# Nanobody replacements against the UvrC GIY-YIG domain

The target is the GIY-YIG domain of UvrABC system protein C from Leptospira borgpetersenii serovar Hardjo-bovis.

Target sequence: ISPGCYLWKSRKGEVLYIGKAKNLDKRVRNYLKENHPDIKTRALQKEIFDLDWIATGTEKEALILEATLIKKHNPRFNV

Starting nanobody, numbered sequentially: QVQLVESGGGLVQAGGSLRLSCAASGRTYDGLRMGWFRQAPGKEREFVAVVVLINGITDYAHSVKGRFTISRDNAKNTVYLQMNSLKPEDTAVYYCAVKLPRSFSSEYDYWGQGTQVTVSS

This is the structural model for those sequences.
């Protein structure tokens, strides 16, 4: 169990969404639920092809990394 | 642990059809995508087809587009490869593989043992 950031990617390699979590595995599994109740998550599900993730040593590091990655990639689903 | 069991291989005449199955066994298995690869004698293993399990997005090697169709049955944890209009150059051992969402590499995490497909002219 590690804190860190995850990047959902499309088939063409576009970074669709960036998030952080205390438990990366649990957060990623939640995104893969069939019939997910959240409309935004269902829209994301329709495009995902791949996932990257970066473990960090602390939650503070994950927060900083998330902000940096969002600024760099400006993902469509991070509104 | 995830085990992958391929079936459906065999000998078929050129122009014929064959359907491969890959059943994944294991409780609570959450693969991101499953695919098929093949390896002919003396050649490198090559990508054939892939499907994303949550949404059904597929991709195919150029050499099989229009002839092969990958599909999934999530209730059975099974993917299929329907191979139509088979050619002798499709002769190979076909491997099923699954990629878990936690992997940082482009490599697949679990592989089946392979099933032989032989297409005679």
């Amino acid at each position: 169990i590690s804190p860190g950031c995850y990047l959902w990617k499309s088939r063409k390699g576009e970074v669709l969404y960036i998030g952080k979590a205390k438990n990366l595995d649990k957060r990623v599994r939640n995104y893969l639920k069939e019939n997910h109740p959240d409309i935004k998550t269902r829209a994301l599900q329709k495009e995902i092809f791949d996932l990257d993730w970066i473990a960090t040593g602390t939650e503070k590091e994950a927060l900083i990394l998330e902000a940096t990655l969002i600024k760099k990639h400006n993902p469509r689903f991070n509104v | 642990q995830v085990q992958l069991v391929e079936s459906g291989g065999g000998l078929v005449q050129a122009g014929g059809s064959l359907r491969l199955s890959c059943a994944a066994s294991g409780r609570t298995y959450d693969g991101l995508r499953m695919g098929w690869f093949r390896q002919a004698p003396g050649k490198e293993r090559e990508f054939v087809a892939v499907v994303v399990l949550i949404n059904g997005i597929t991709d195919y090697a150029h050499s099989v587009k229009g002839r092969f169709t990958i599909s999934r049955d999530n209730a059975k944890n099974t993917v299929y490869l329907q191979m139509n209009s088979l050619k002798p150059e499709d002769t190979a051992v076909y491997y099923c593989a699954v990629k878990l969402p936690r992997s940082f590499s482009s490599e697949y995490d679990y592989w089946g043992q392979g099933t032989q497909v032989t297409v005679s002219s």

All structures and binding outcomes here are computed, not measured.

## Mutant 1

In the starting binder, Leu32 rests against target Phe49 and Asp50, and Phe104 against target Trp53. Do Leu32 to Thr and Phe104 to Tyr improve predicted binding?

Prediction: No, they make it much worse, and no reliable pose emerges. Threonine may cover too little surface, though the tyrosine could also contribute. The starting design remains the parent sequence until a mutant beats it.

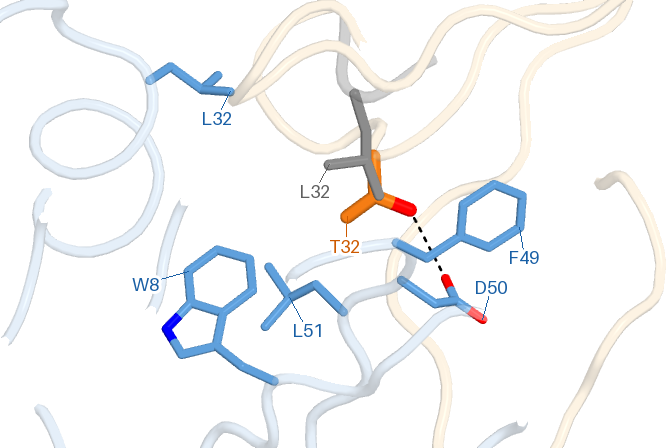
Binder Leu32 (gray) to Thr (orange), with target Trp8, Phe49 and Asp50 in blue. Throughout, dashed lines are the polar contacts of just the one model drawn; the discussion ignores those that don't recur across predictions.

## Mutant 2

Binder Leu32 touches target Phe49 and Asp50, while Pro101 in CDR3 touches target Val28. Is Leu32 to Ile with Pro101 to Ile worth synthesizing?

Prediction: No, it probably binds worse. Ile32 meets target Trp8 and Asp50, and Ile101 spans target Val28, Arg29 and Leu32. Binder Lys99 gains a salt bridge to target Asp50, but binder Arg33 loses its hold on target Phe49, which may outweigh the gains.

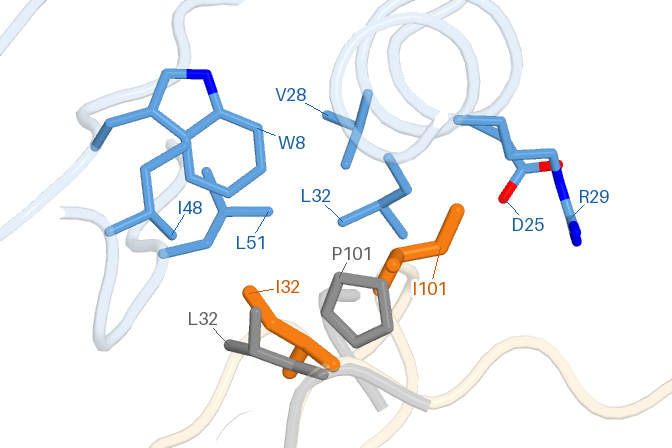
Pro101 to Ile and Leu32 to Ile, with target Trp8, Val28, Arg29 and Leu32.

## Mutant 3

In CDR2, Asn55 hydrogen-bonds to the target backbone at Gln45 and Ile48 and touches target Lys46, while Asp59 grazes target Arg11. Binder Phe104 meets target Trp53. Do Asn55 to Gly, Asp59 to Gly and Phe104 to Pro cost predicted affinity?

Prediction: Yes, a great deal, and the pose shifts. Both glycines only brush the target, Pro104 makes no lasting contact, and binder Arg102 leaves target Trp53. Losing the hydrogen bonds of Asn55 is a plausible cause.

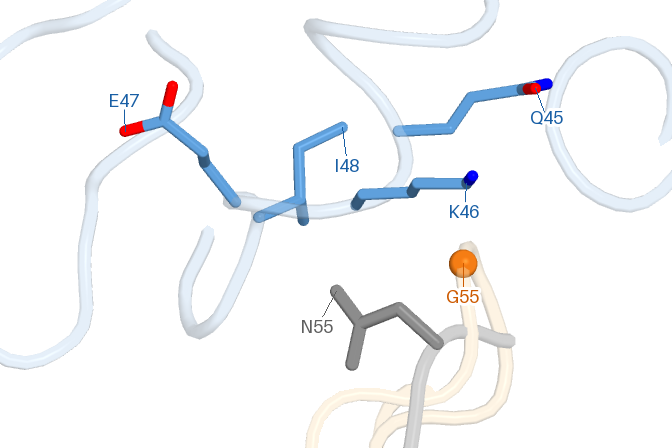
Asn55 to Gly beside target Gln45 through Ile48.

## Mutant 4

Binder Asn55 bonds to the target backbone, binder Arg102 pairs with target Asp25, and both Arg102 and Phe104 touch target Trp53. Would Asn55 to Tyr, Arg102 to Lys and Phe104 to Ala help?

Prediction: No, modelled binding is far weaker, with no dependable pose. A bulky tyrosine probably cannot reproduce the bonds of a short amide, although its effect is not isolated.

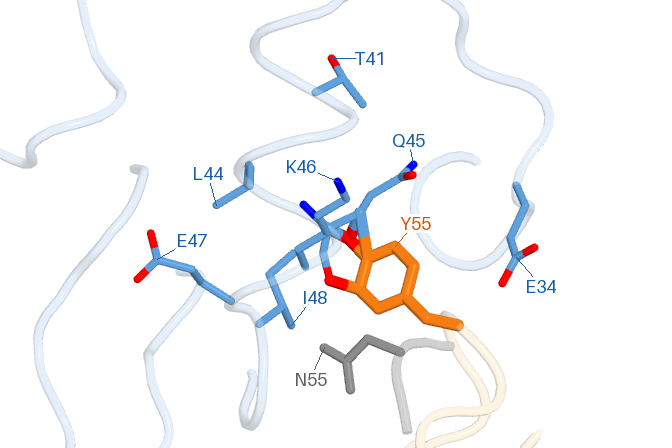
Asn55 to Tyr near target Gln45, Lys46 and Ile48.

## Mutant 5

In CDR1, Asp30 forms a salt bridge with target Arg29, and Leu32 lies against target Phe49 and Asp50. Binder Phe104 contacts target Trp53. Are Asp30 to Ala, Leu32 to Ser and Phe104 to Ile worth making together?

Prediction: No, much poorer binding is expected, and the binder's placement is uncertain. Removing a charge pair while shrinking the leucine may leave CDR1 too little grip.

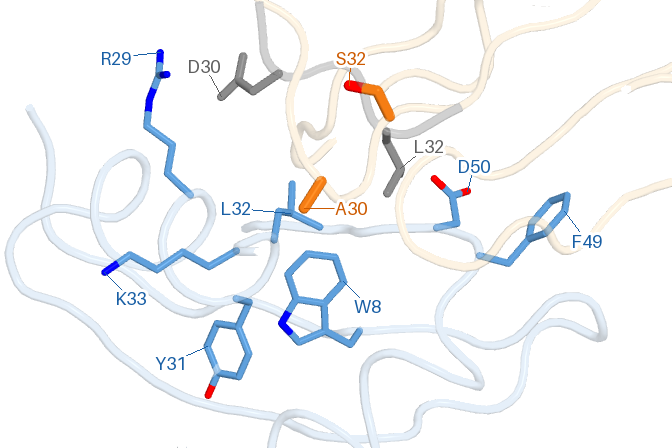
Asp30 to Ala and Leu32 to Ser, overlaid on the parent pose, with target Arg29, Phe49 and Asp50.

## Mutant 6

Binder Asp30 and Arg33 pair with target Arg29 and Asp50, respectively. Arg33 also holds target Phe49, and binder Asn55 bonds to target Gln45 and Ile48. Do Asp30 to Glu, Arg33 to Lys and Asn55 to Tyr lower predicted affinity?

Prediction: Yes, sharply, and no convincing pose remains. The first two replacements preserve charge, so suspicion falls mainly on the tyrosine.

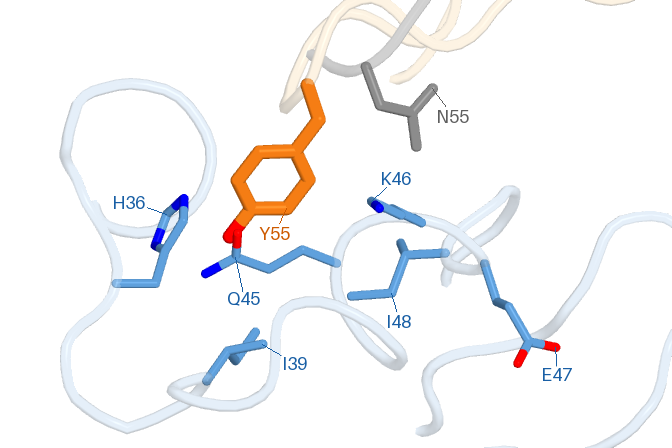
Asn55 to Tyr with target His36, Ile39, Gln45 and Ile48.

## Mutant 7

Binder Asp30 pairs with target Arg29, Ile57 in CDR2 lies on target Glu47 and Phe49, and Ser103 in CDR3 skims target Leu51. Do Asp30 to Leu, Ile57 to Arg and Ser103 to Leu tighten modelled binding?

Prediction: No, they weaken it. Leu30 touches target Arg29 without a salt bridge, and Leu103 finds no steady partner. Arg57 gives up the isoleucine's packing for a hydrogen bond to the backbone of target Lys46, probably a poor exchange.

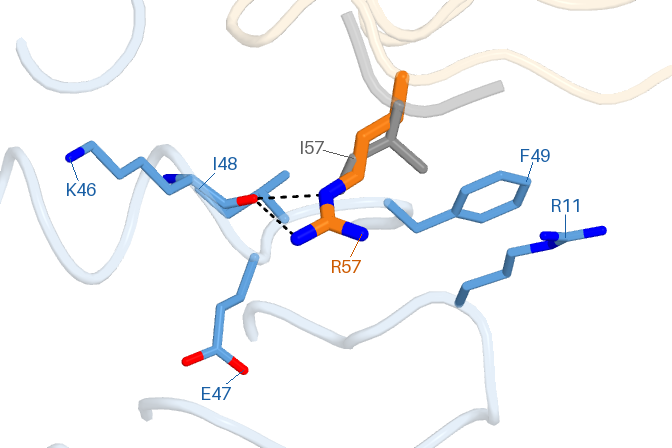
Ile57 to Arg with target Lys46, Glu47 and Phe49.

## Mutant 8

Binder Leu32 and Val52 both touch target Phe49, and the leucine also meets target Asp50. Is Leu32 to Tyr with Val52 to Leu a good candidate for synthesis?

Prediction: No, it is expected to bind far worse and cannot be placed reliably. Enlarging two side chains beside the same target ring may crowd it.

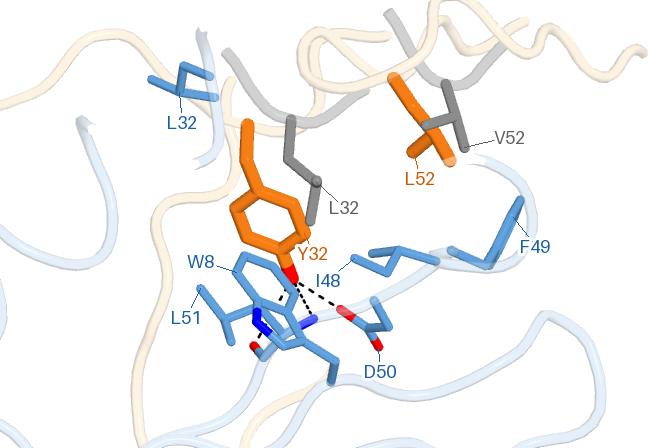
Leu32 to Tyr and Val52 to Leu around target Ile48, Phe49 and Asp50.

## Mutant 9

Binder Asp30 and Arg33 make salt bridges with target Arg29 and Asp50, and binder Phe104 leans on target Trp53. Do Asp30 to Val, Arg33 to Leu and Phe104 to Leu sacrifice computed affinity?

Prediction: Yes, heavily, leaving no trustworthy pose. Neither valine nor leucine can form a salt bridge, so CDR1 presumably loses both charged anchors.

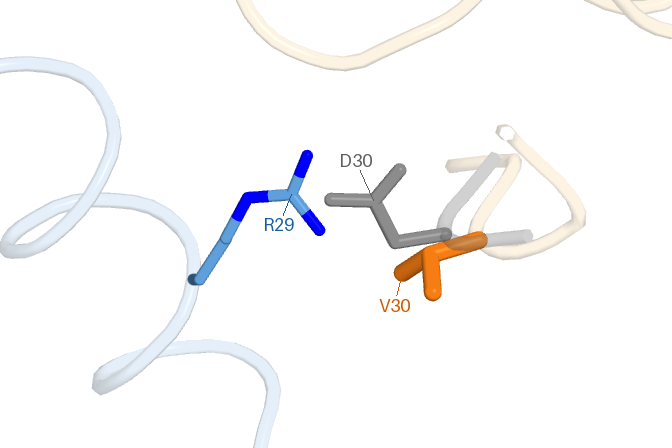
Asp30 to Val, overlaid on the parent pose, beside target Arg29.

## Mutant 10

Binder Asp30 pairs with target Arg29, binder Arg33 holds target Phe49 and Asp50, and binder Phe104 touches target Trp53. Are Asp30 to Phe, Arg33 to Lys and Phe104 to Ser expected to make the binder stick better?

Prediction: Yes, binding improves, and this mutant becomes the parent sequence. Phe30 covers target Val28, Arg29 and Leu32, while Ser104 only grazes target Trp53. Binder Lys33 and Lys99 both pair with target Asp50, and binder Asp59 reaches target Phe49. A ring plausibly suits the helix's nonpolar face, but the gain belongs to the three replacements together.

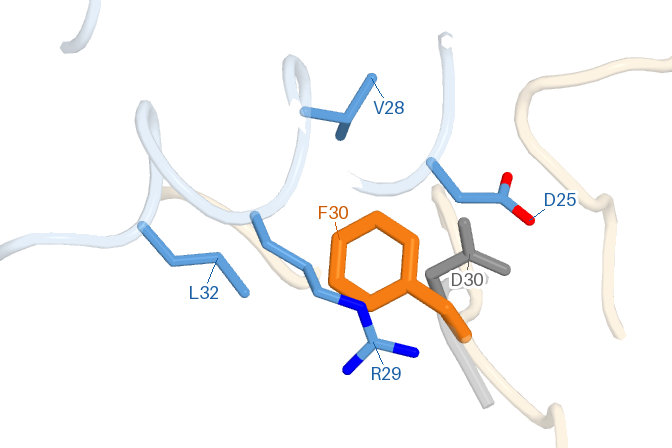
Asp30 to Phe, the old binder overlaid on the new pose, with target Val28, Arg29 and Leu32.

## Mutant 11

Binder Phe30 now covers target Val28, Arg29 and Leu32, and binder Val52 touches target Phe49. Is Phe30 to Tyr with Val52 to Leu worth synthesizing?

Prediction: No, it probably binds worse. Tyr30 hydrogen-bonds to target Arg29 but leaves the two nonpolar residues. Leu52 adds target Ile48, while binder Ile57 and Asp59 lose target Glu47 and Phe49, respectively. The hydroxyl may draw the ring away, and the leucine may displace its neighbours.

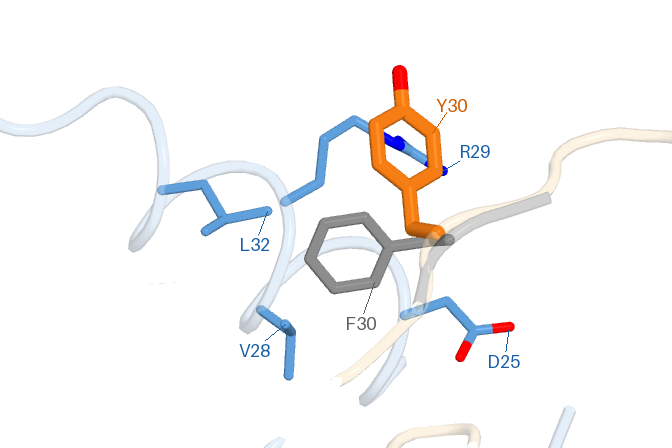
Phe30 to Tyr against target Val28, Arg29 and Leu32.

## Mutant 12

Binder Ile57 rests on target Glu47 and Phe49, and Lys99 in CDR3 pairs with target Asp50. Do Ile57 to Lys and Lys99 to Arg reduce predicted affinity?

Prediction: Yes, affinity is lost. Arg99 keeps the salt bridge and adds a bond to the backbone of target Leu51. Lys57 retains the packing but sits near target Arg11, so repulsion between positive charges is the likeliest cost.

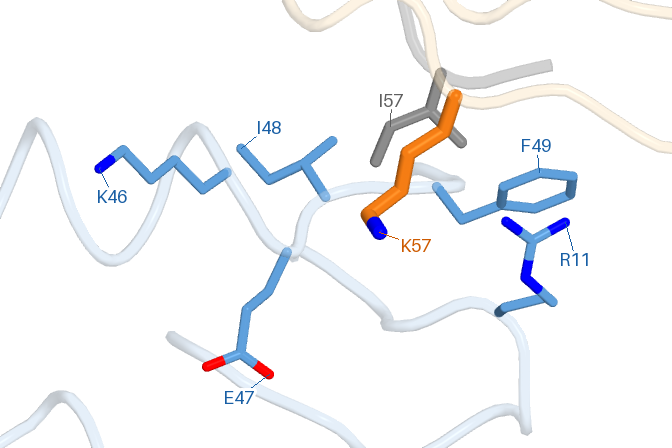
Ile57 to Lys with target Arg11, Glu47 and Phe49.

## Mutant 13

Binder Asn55 bonds to the backbone of target Gln45 and Ile48, and binder Lys99 pairs with target Asp50. Do Asn55 to Val and Lys99 to Asn strengthen modelled binding?

Prediction: No, it becomes far weaker, with no credible pose. Valine's side chain cannot hydrogen-bond and asparagine has no charge, so two polar attachments probably disappear.

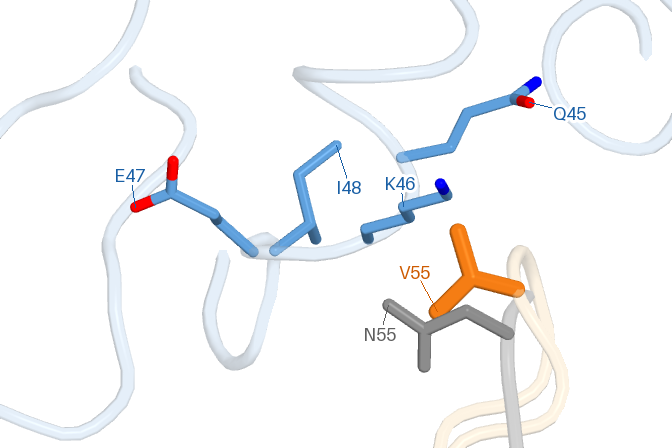
Asn55 to Val beside target Gln45 through Ile48.

## Mutant 14

Binder Tyr29 brushes target Arg29, binder Leu32 touches target Trp8, Asp50 and Leu51, and binder Ser103 has no steady partner. Do Tyr29 to Phe, Leu32 to Tyr and Ser103 to Glu merit synthesis?

Prediction: Probably not; computed binding looks unchanged, so the parent sequence stays. Phe29 remains peripheral, Tyr32 keeps target Asp50 and Leu51, and Glu103 reaches target Trp53. Binder Lys99 loses its salt bridge, so gains and losses may cancel.

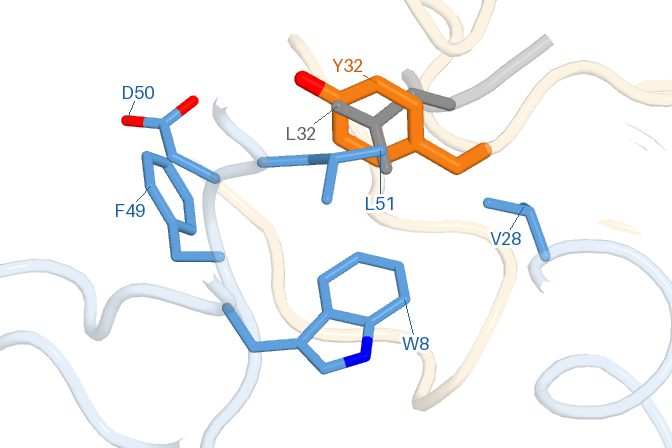
Leu32 to Tyr with target Trp8, Asp50 and Leu51.

## Mutant 15

Binder Tyr29 skims target Arg29, binder Leu32 meets target Trp8, Asp50 and Leu51, and binder Lys99 pairs with that aspartate. Do Tyr29 to Trp, Leu32 to Ala and Lys99 to Val cost predicted affinity?

Prediction: Yes, the loss is large. Trp29 gains target Leu24 and Asp25, but Ala32 loses target Trp8 and Val99 holds nothing steadily. Binder Phe30, Ile57 and Pro101 each lose a partner too, suggesting that the shorter side chains change how the loops sit.

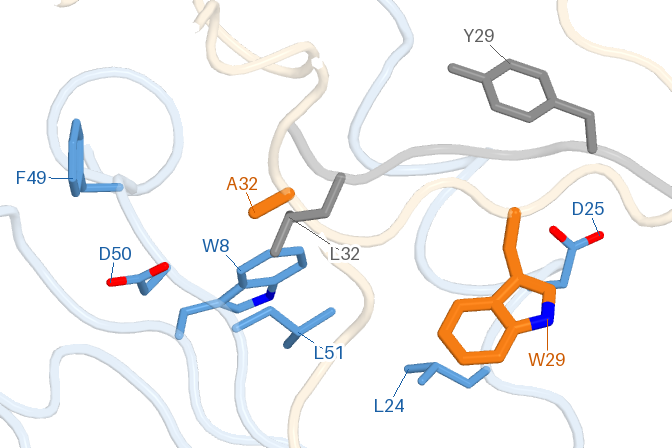
Leu32 to Ala and Tyr29 to Trp, with target Trp8, Leu24, Asp25 and Asp50.

## Mutant 16

Binder Phe30 lies across target Val28, Arg29 and Leu32, and binder Asn55 bonds to target Gln45 and Ile48. Do Phe30 to Leu and Asn55 to Leu improve computed binding?

Prediction: No, it falls steeply, and the pose is unresolved. Leucine resembles asparagine in size but lacks its amide, and it may also cover the helix less well than phenylalanine.

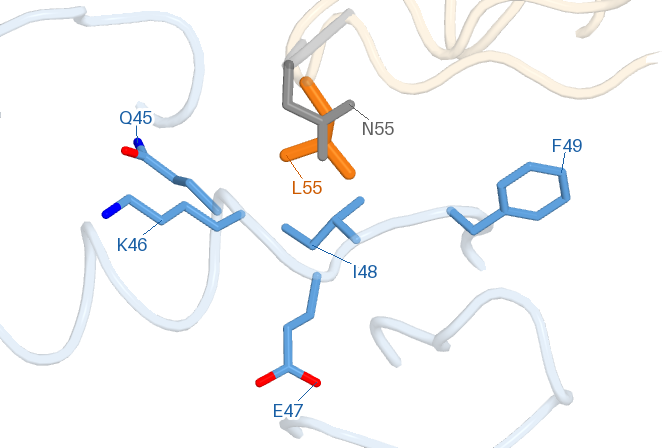
Asn55 to Leu, overlaid on the parent pose, with target Gln45 through Phe49.

## Mutant 17

Ile54 in CDR2 touches target Trp8, Tyr31 and Leu32, and Arg102 in CDR3 pairs with target Asp25. Is Ile54 to Arg with Arg102 to Phe worth making?

Prediction: Yes, tighter binding is expected, and both replacements join the parent sequence. Arg54 keeps target Leu32 and hydrogen-bonds to target Asn35. Phe102 nestles among target Ile1, Leu24, Asp25, Val28, Leu51 and Trp53, while binder Ile57 and Asp59 gain target Arg11. Filling a mostly hydrophobic patch plausibly outweighs the lost salt bridge, though Arg54 may share the credit.

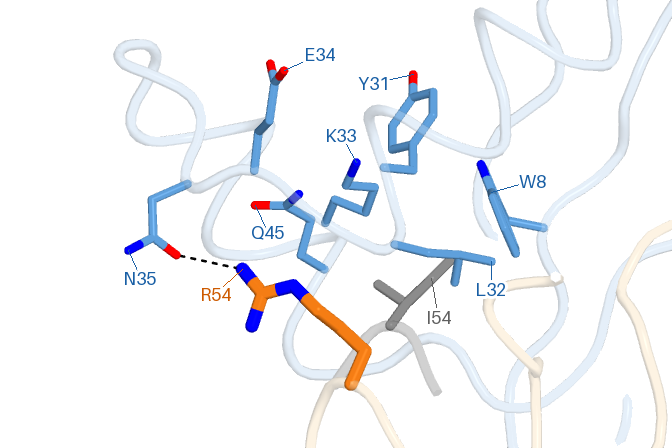
Ile54 to Arg with target Trp8, Tyr31, Leu32 and Asn35.

## Mutant 18

Binder Ile57 contacts target Arg11, Glu47 and Phe49. Binder Phe102 fills the patch beside target Trp53, a residue that binder Ser103 grazes. Do Ile57 to Leu, Phe102 to Tyr and Ser103 to Glu lower modelled affinity?

Prediction: Yes, greatly. Leu57 loses target Arg11, Glu103 stays marginal, and Tyr102 touches only target Asp25 and Arg29. The cost of burying a hydroxyl may push the ring out of the patch.

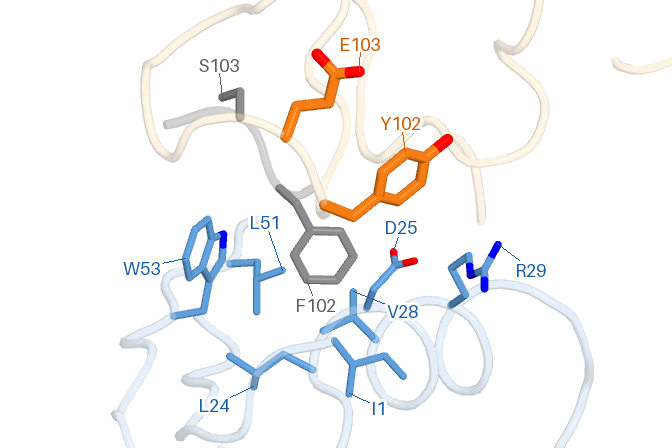
Phe102 to Tyr and Ser103 to Glu, with target Leu24, Asp25, Arg29 and Trp53.

## Mutant 19

Binder Leu32 touches target Asp50, binder Ile57 meets target Arg11, Glu47 and Phe49, and binder Ser103 brushes target Trp53. Do Leu32 to Gly, Ile57 to Leu and Ser103 to Thr help predicted binding?

Prediction: No, it is much worse, with no reliable placement. Glycine may loosen CDR1, and leucine's different branching may fit position 57 poorly.

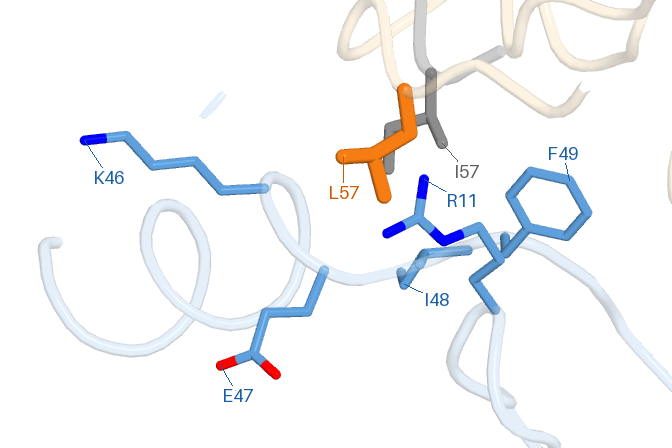
Ile57 to Leu near target Arg11, Glu47 and Phe49.

## What this target wants from a binder

The best design is mutant 17, carrying Asp30 to Phe, Arg33 to Lys, Ile54 to Arg, Arg102 to Phe and Phe104 to Ser. Its predicted binding is far better than the starting design's, with moderate confidence in the interface.

Final sequence: QVQLVESGGGLVQAGGSLRLSCAASGRTYFGLKMGWFRQAPGKEREFVAVVVLRNGITDYAHSVKGRFTISRDNAKNTVYLQMNSLKPEDTAVYYCAVKLPFSSSSEYDYWGQGTQVTVSS

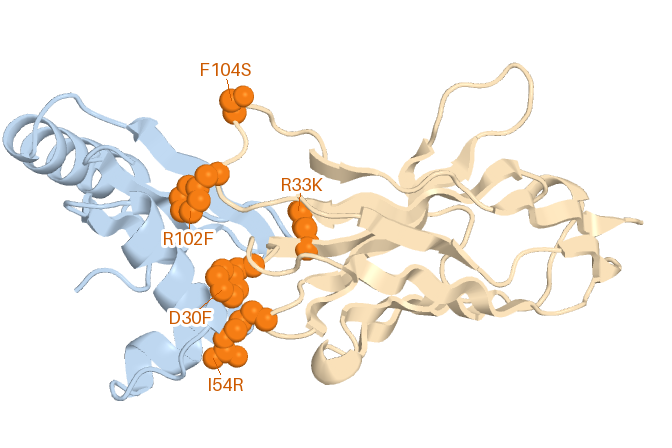
The final complex, with the target pale blue, the binder pale orange and the replaced side chains as orange spheres.

No replacement is tested alone, so individual preferences are inferences. The predictions favor phenylalanine at binder position 30, against the target helix (Arg29 and Lys33 in the final model), and at 102, in the hydrophobic patch around target Leu24, Val28, Leu51 and Trp53. Mutants with tyrosine at either position fare worse.

They also favor lysines at binder positions 33 and 99 facing target Asp50, binder Arg54 reaching target Asn35, and binder Asn55 bonding to the target backbone. Every mutant lacking that asparagine is predicted to bind far worse. Around target Phe49, the branched, nonpolar Val52 and Ile57 of the binder are preferred.

In the binder, the predictions argue against leucine at 52 or 57, positive charge at 57 near target Arg11, and small side chains at 32, where leucine is the safest choice. Position 104 can do without an aromatic ring, at least alongside the other retained replacements.